Substitutions in a nanobody against an Aha1-like domain

The starting design is a nanobody modelled against an Activator of Hsp90 ATPase homologue 1/2-like C-terminal domain-containing protein from Hyphomicrobiales. All structures and binding effects here come from computation, not experiment.

Target: MDTAAESYARGKTAEPYGTMLAPETVRIERLLPGPIERVWSYLTDSDKRAKWFAGGPMELRQGGAVSLTFRNSDLSDGETHPDSVCSADGVDHVMTGVITKCEPPRLLSFNWSADGTGTDTTFELSQEGPDTRLVVTHRRIPNRMQLVNMSAGWHVHIGILIDLLSETTPRRFWPEQIRLMKVYQARFAE

Starting nanobody: QVQLQESGGGTVQPGGSLKLSCSAAPEKFIDGITVGWFRQAPGQEREFVAGILWGNGRTYYADSVKGRFTISRDNAMNAVYLQMNSVKAEDTAVYYCAAVLLGPIFTSPDVYLYWGQGTQVTVSS

Modelled complex:
């Protein structure tokens, strides 16, 4: 049963693993609590997006600039793995890219480079009763190490989003990222 | 897929120096990858020695080696080095290179997904 993906003990929502649609493409689908407009605001509002993914400005139109600042150690109670003593200085990474599609409240897509030649992320939202179905598709990933890292990353980040929308304590990013990278490495082996 | 290979191990006198290297193939080290040196003496658990972020060169050292060991990278050679100076008998161990595409430097060996086979360093008179 492929829904043997872990259920997070607090959320009760099934969290199936991301699917490799092609060697350079991963897709993750989740049912998120709450209405589509609320979920859309967690994609597009810098302060809300910073709580689960990355803050920073987005010009919400095709061709608009996007800048994302990743602070993964700040996504939960400020704690990383208990044996970790080395963290980035609060900012893990700054990405600058370009919006390729924006159709509120249903579609947001951006490229991870400003010239449009990088990898692509597409968020698709649809209302499903009281809740919102999110599909994340990340394309043009250049190698297996990055595919594993990005698949685990989306899994954890969306998990934190679910925790926030469910009003529960966000899961810790680094322990989950580390665990899930091992899982995805195994799943994507041949 | 990256495979790691250590070299440079051997016997060195106390107070002496030795340089270890770690290379990756067929994939090269890329931005975001963390490379760590770990060591294991007989009967001991594998312990962190030093780590480096490939992209920006930020480093971190275990207290037991600060000021004596230096970790560095060479983009052209696609290699990470551990320069061991002022070595002590307690530095005797098998030294392992390890890597993970994760970002921060972690001192726990269970974080690292890719490991070399190890190179022996023996400090003896």

Numbering runs sequentially along each chain, with no antibody scheme. CDR3 forms most of the interface. Binder Leu101 lies against target Met145, Gln146 and Asn149, while binder Leu102, Pro104 and Phe106 gather around target Trp174. Further along, binder Val111 and Leu113 rest on the target helix carrying Ile178, Met181 and Gln185. CDR1 meets target Met145 and Gln146, and CDR2 reaches the target loop around Val85. Each step alters the parent sequence, meaning the best binder so far.

1. Problem: How do p.Arg58Tyr, p.Ser108Trp, p.Asp110Asn and p.Tyr114Arg together change affinity for the target? Solution: They probably lower it sharply, and the parent sequence stays. In the parent, binder Arg58 grazes target residues 86 to 88, Ser108 meets target Asp83, the Asp110 backbone hydrogen-bonds to target Lys182, and Tyr114 covers target Met145. The variant cannot be placed reliably. Tryptophan may be too bulky for serine's spot, but no single cause can be identified.

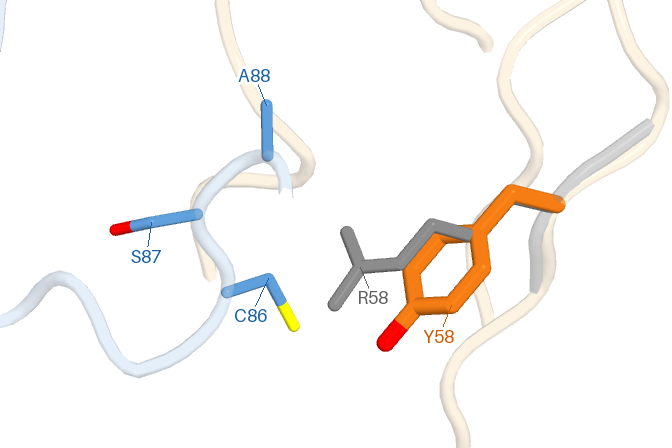
p.Arg58Tyr overlaid on the parent's pose near target Cys86, Ser87 and Ala88, with the old side chain gray, the new one orange and target residues blue. Only one of the repeated predictions is pictured each time, with dashes for its possible hydrogen bonds; some don't hold up in repeat predictions, and the text doesn't count them.

2. Problem: Should I prioritize p.Glu27Asp, p.Ile33Leu, p.Ile105Ala and p.Leu113Lys as a set? Solution: No; predicted binding falls steeply, so the parent is kept. Binder Glu27 and Ile33 originally flank target Met145, Ile105 brushes target Ser84 and Cys86, and Leu113 lies on target Met181 and Gln185. No dependable pose emerges. One possible cost is trading leucine's hydrophobic contact for a positive charge near target Lys182.

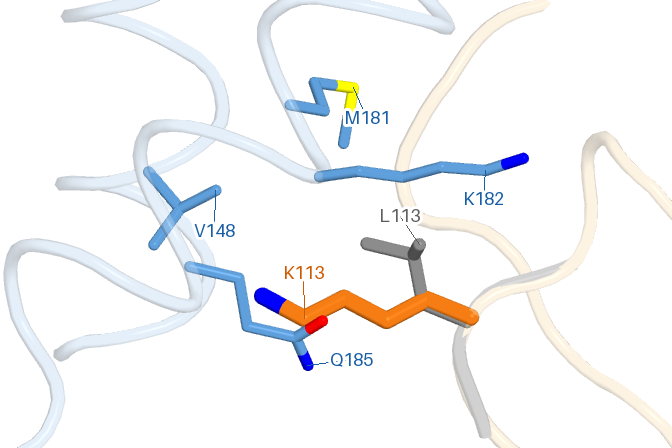
p.Leu113Lys overlaid on the parent's pose, with target Val148, Met181, Lys182 and Gln185.

3. Problem: What consequence do p.Ile30Arg, p.Leu102Tyr, p.Ile105Leu and p.Ser108Glu have for binding? Solution: It is predicted to become much weaker, and the set is dropped. Binder Tyr102 meets target Asn149, giving up leucine's place against target Trp174, Gln177 and Ile178. Binder Glu108 brings a negative charge close to target Asp83, and Arg30 loosens the contact with target Gln146. These changes plausibly outweigh what binder Leu105 gains: a backbone hydrogen bond to target Val85 and closer contact with Val85 and Cys86.

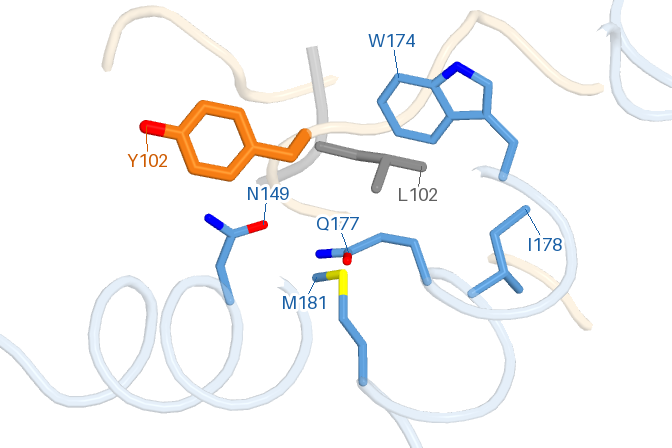
p.Leu102Tyr with target Asn149, Trp174, Gln177, Ile178 and Met181.

4. Problem: Is binding impaired by p.Glu27Asp, p.Arg58Ser, p.Leu113Gln and p.Tyr114Trp? Solution: Yes, it is predicted to be impaired, and the parent stands. The shorter binder Asp27 lets go of target Met145, Ser58 remains peripheral, and polar Gln113 only skims the helix that leucine rested on. Binder Trp114 spans target Met145 and Met181, but the nanobody moves, losing Leu101's contact with target Met145, Phe106's with target Ile178 and Asp110's bond to target Lys182. The larger ring apparently cannot make up the difference.

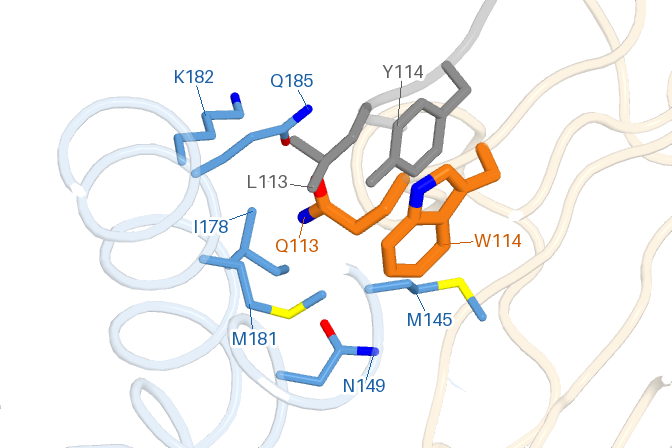
p.Leu113Gln and p.Tyr114Trp with target Met145, Met181, Lys182 and Gln185.

5. Problem: How do p.Lys28Ser, p.Leu102Pro, p.Ser108Gly and p.Leu113Tyr change affinity? Solution: They probably lower it greatly, so none is kept. The variant's position is uncertain. Binder Lys28 had only a marginal contact with target Met145, and Ser108 lay against target Asp83, but both leucines sat on the target helix running from Trp174 to Gln185. Replacing them while proline restricts the backbone and glycine loosens it could reshape CDR3.

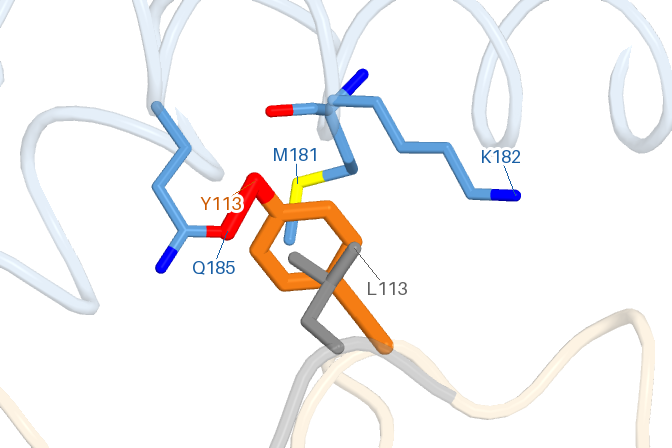
p.Leu113Tyr with target Met181, Lys182 and Gln185.

6. Problem: Should I prioritize p.Val100Ile, p.Leu101Ile, p.Phe106Tyr and p.Asp110Ser? Solution: No; binding is expected to fall heavily, and the parent remains. Though mostly conservative, these changes leave no trustworthy pose. Binder Val100 was only lightly against target Met181, whereas the Leu101 and Asp110 backbones bonded to target Asn149 and Lys182. Isoleucine's branching near the backbone might disturb position 101, or tyrosine's hydroxyl might fit poorly where Phe106 met target Trp174 and Ile178.

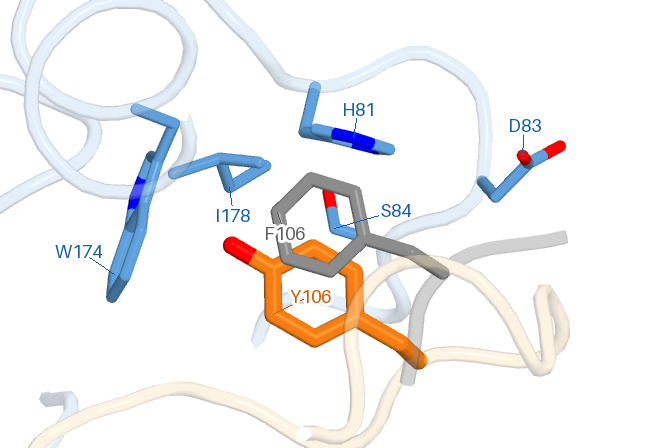
p.Phe106Tyr with target His81, Ser84, Trp174 and Ile178.

7. Problem: What consequence does p.Phe106Ala alone have for binding? Solution: Predicted binding becomes far weaker, so the parent is retained. Binder Phe106 bridges target His81 and Ser84 on the loop and Trp174 and Ile178 on the helix; alanine merely brushes target Asp83 and Ser84. The nanobody settles differently, with Val100 gaining target Met181 and Leu102 trading target Trp174 for His93. Binder Leu101 loses target Met145, and Asp110 its bond to target Lys182. In this parent, the ring appears to anchor CDR3.

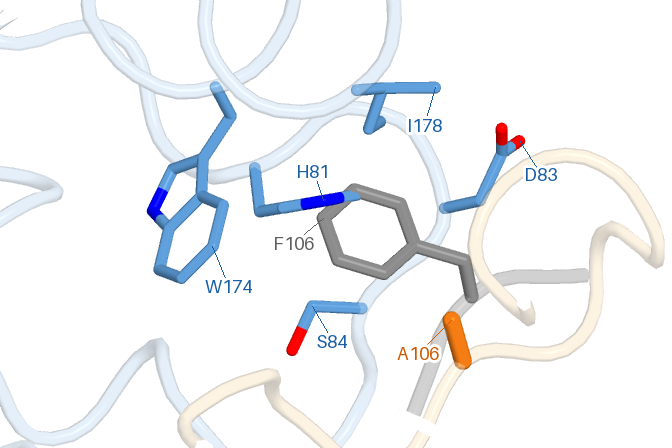
p.Phe106Ala with target His81, Asp83, Ser84, Trp174 and Ile178.

8. Problem: Is binding impaired by p.Tyr60Asp, p.Pro104Phe, p.Ile105Phe and p.Asp110Thr? Solution: Not at all; it is predicted to be enhanced, and this becomes the parent sequence. Where proline met only target Trp174, binder Phe104 also reaches target His81, Val85 and Asp92. Binder Phe105 touches the loop lightly, Thr110 keeps the backbone bond to target Lys182, and Asp60 abandons target Val85. Binder Leu102 loses target Trp174, and Phe106 loses target Ile178. The wider reach at 104 is a plausible source of the gain, though it is not tested alone.

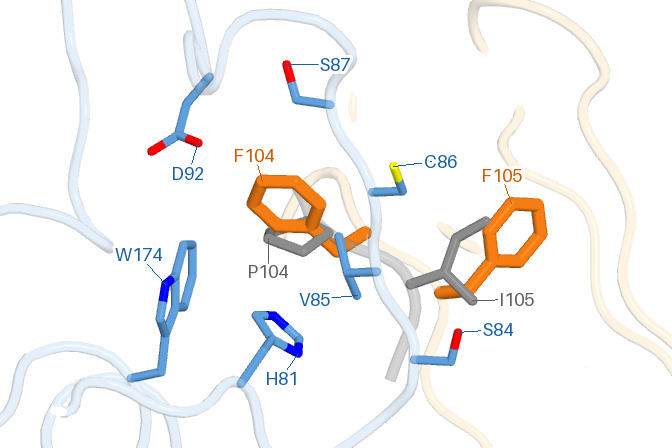
p.Pro104Phe and p.Ile105Phe with target His81, Ser84, Val85, Asp92 and Trp174.

9. Problem: How do p.Leu101Gln, p.Leu102Pro, p.Phe106Met and p.Tyr114Phe change affinity? Solution: They probably lower it severely, leaving the step 8 parent in place. There, binder Leu101 and Tyr114 share target Met145, Leu102 contacts target Met181, and Phe106 lies along target residues 81 to 83. The variant finds no convincing placement. Polar glutamine may suit the methionine surface poorly, and proline at 102 is again a suspect, as in step 5.

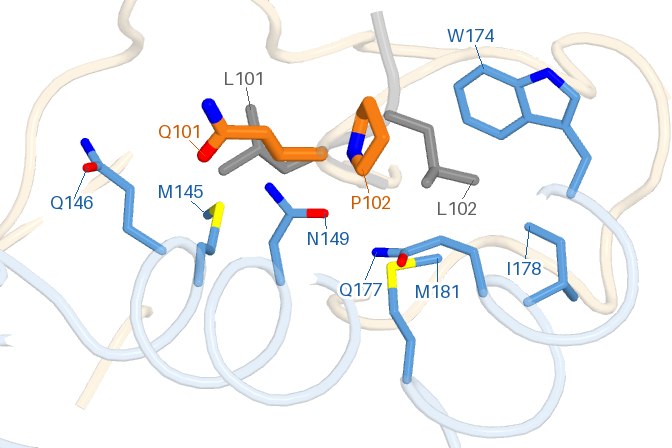
p.Leu101Gln and p.Leu102Pro with target Met145, Gln146, Asn149, Trp174 and Met181.

10. Problem: Should I prioritize p.Tyr114Asp? Solution: Not in this parent; predicted binding falls, and the substitution is set aside. Binder Asp114 forms a salt bridge with target Arg144 but gives up tyrosine's contact with target Met145. An exposed ion pair competes with water and, in this setting, may not repay the lost packing.

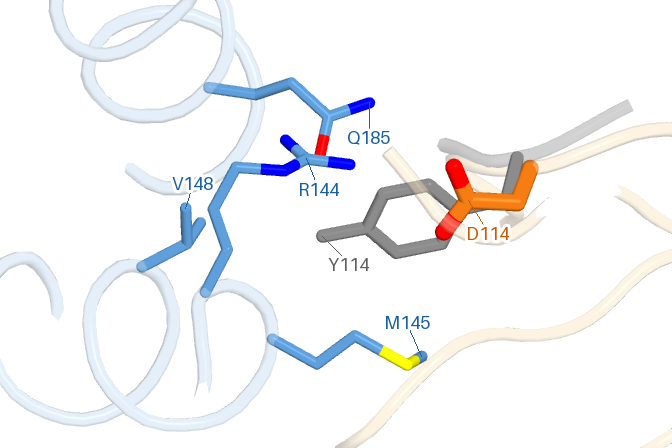
p.Tyr114Asp with target Arg144, Met145, Val148 and Gln185.

11. Problem: What consequence do p.Arg58Ser, p.Val100Lys and p.Tyr114Trp have for binding? Solution: It is expected to weaken greatly, so the parent is unchanged. The variant has no reliable pose. Serine is probably too short for binder Arg58's hydrogen bond to the target Cys86 backbone. Lysine puts a charge where binder Val100 skirted target Met181, and tryptophan enlarges the ring beside target Met145. Any of these could contribute.

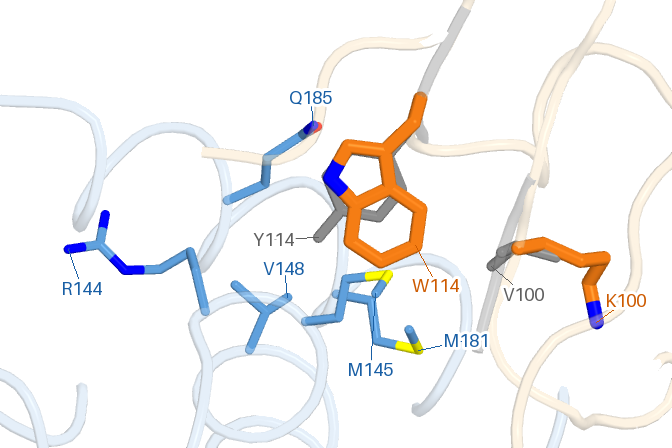
p.Tyr114Trp and p.Val100Lys overlaid on the parent's pose, with target Arg144, Met145, Val148, Met181 and Gln185.

12. Problem: Is binding impaired by p.Phe105Ile, p.Phe106Ala, p.Thr110Asp and p.Tyr114Asp? Solution: No, modelled binding is enhanced, and all four carry forward. Binder Ile105 and Ala106 only graze the target loop, while Phe104 adds target Pro82. Binder Asp110 retains the backbone bond to target Lys182. Binder Asp114 leaves target Met145 and hydrogen-bonds to target Gln185, as Leu113's backbone bond to that residue disappears. Two of these substitutions were unfavorable alone, so context matters: Phe104 may have taken over Phe106's anchoring role. The contacts do not fully explain the gain.

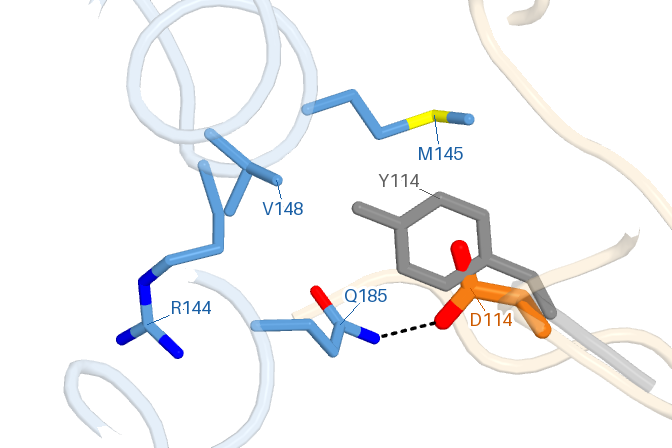
p.Tyr114Asp with target Arg144, Met145, Val148 and Gln185.

13. Problem: How do p.Leu101Phe, p.Phe104Leu and p.Asp114Phe change affinity? Solution: They probably raise it, giving a new parent. Binder Phe101 keeps leucine's partners, target Met145, Gln146 and Asn149, and the backbone bond to Asn149, perhaps covering them more fully. Binder Leu104 retains target Pro82 and Trp174 while exchanging His81 for Asp83. Binder Phe114 trades a hydrogen bond for packing against target Met145 and Gln185. In CDR1, Glu27 gains a hydrogen bond to target Asn143 and contact with Arg144, and Ile30 moves from target Gln146 to Asn143. The credit cannot be divided.

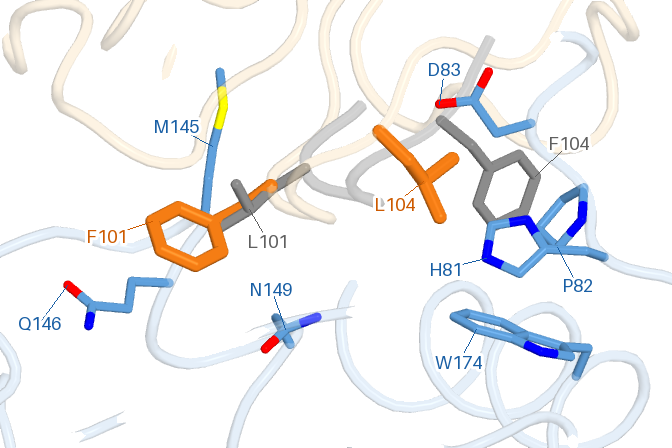
p.Phe104Leu and p.Leu101Phe with target Pro82, Asp83, Met145, Gln146, Asn149 and Trp174.

14. Problem: Should I prioritize p.Phe101Leu, p.Leu104Tyr and p.Leu113Ile? Solution: No; predicted binding drops markedly, and the step 13 parent holds. Binder Leu101 loses target Met145, Tyr104 adds target His81, and Ile113 keeps leucine's partners. Despite some new contacts elsewhere, target Asp83 loses both a salt bridge with binder Arg58 and a hydrogen bond with the binder Ile105 backbone. Binder Leu102 also leaves target Met181. Tyrosine may unsettle the loop's polar contacts, though the other substitutions could share responsibility.

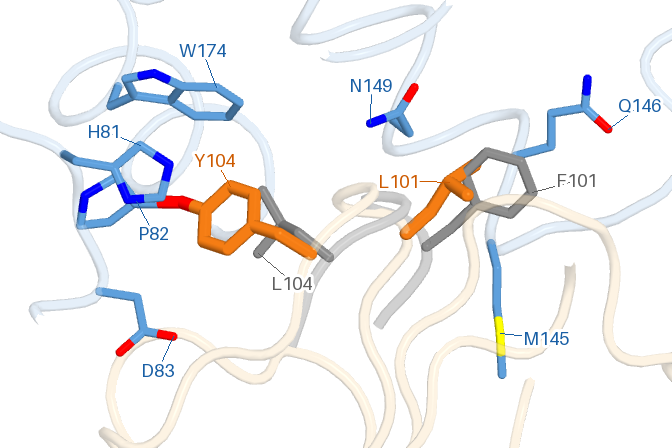
p.Leu104Tyr and p.Phe101Leu with target His81, Pro82, Asp83, Met145, Asn149 and Trp174.

15. Problem: What consequence does p.Phe114Asp have for binding? Solution: It is predicted to become stronger, and the substitution is kept. Binder Asp114 replaces the ring's packing against target Met145 and Gln185 with a hydrogen bond to Gln185, and binder Ala99 also loses target Met145. Aspartate thus appears useful when it engages Gln185, unlike in step 10, where it paired with Arg144. With binder Phe101 covering Met145, a ring at 114 may be dispensable.

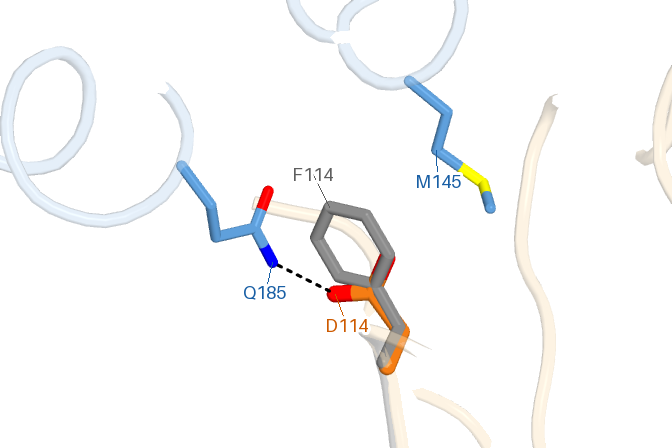
p.Phe114Asp with target Met145 and Gln185.

The step 15 design is the best overall, with a confidently modelled interface and much stronger predicted binding than the start. Its net substitutions are p.Tyr60Asp, p.Leu101Phe, p.Pro104Leu, p.Phe106Ala and p.Tyr114Asp.

Final nanobody: QVQLQESGGGTVQPGGSLKLSCSAAPEKFIDGITVGWFRQAPGQEREFVAGILWGNGRTDYADSVKGRFTISRDNAMNAVYLQMNSVKAEDTAVYYCAAVFLGLIATSPDVYLDWGQGTQVTVSS

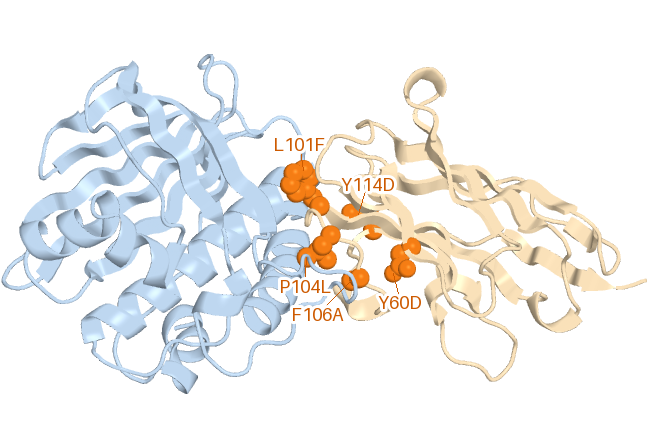
The final complex, with the target pale blue, the binder pale orange and side chains that differ from the start as orange spheres.

For this target, the predictions favor hydrophobic CDR3 side chains: phenylalanine at binder 101 over target Met145, Gln146 and Asn149; leucine at 104 between the target loop and Trp174; and Leu102, Val111 and Leu113 along the helix bearing target Trp174, Ile178 and Met181. Around these, they favor polar partners: binder Arg58 for target Asp83, Glu27 for target Asn143, Asp110 for target Lys182, and Asp114 where it can reach target Gln185.

They argue against removing binder Phe106 while position 104 is still proline. Proline or tyrosine at 102, polar residues at 101 or 113, lysine at 100, tyrosine at 104 and an acid at 108 beside target Asp83 also look best avoided, although each appears only within a group of substitutions.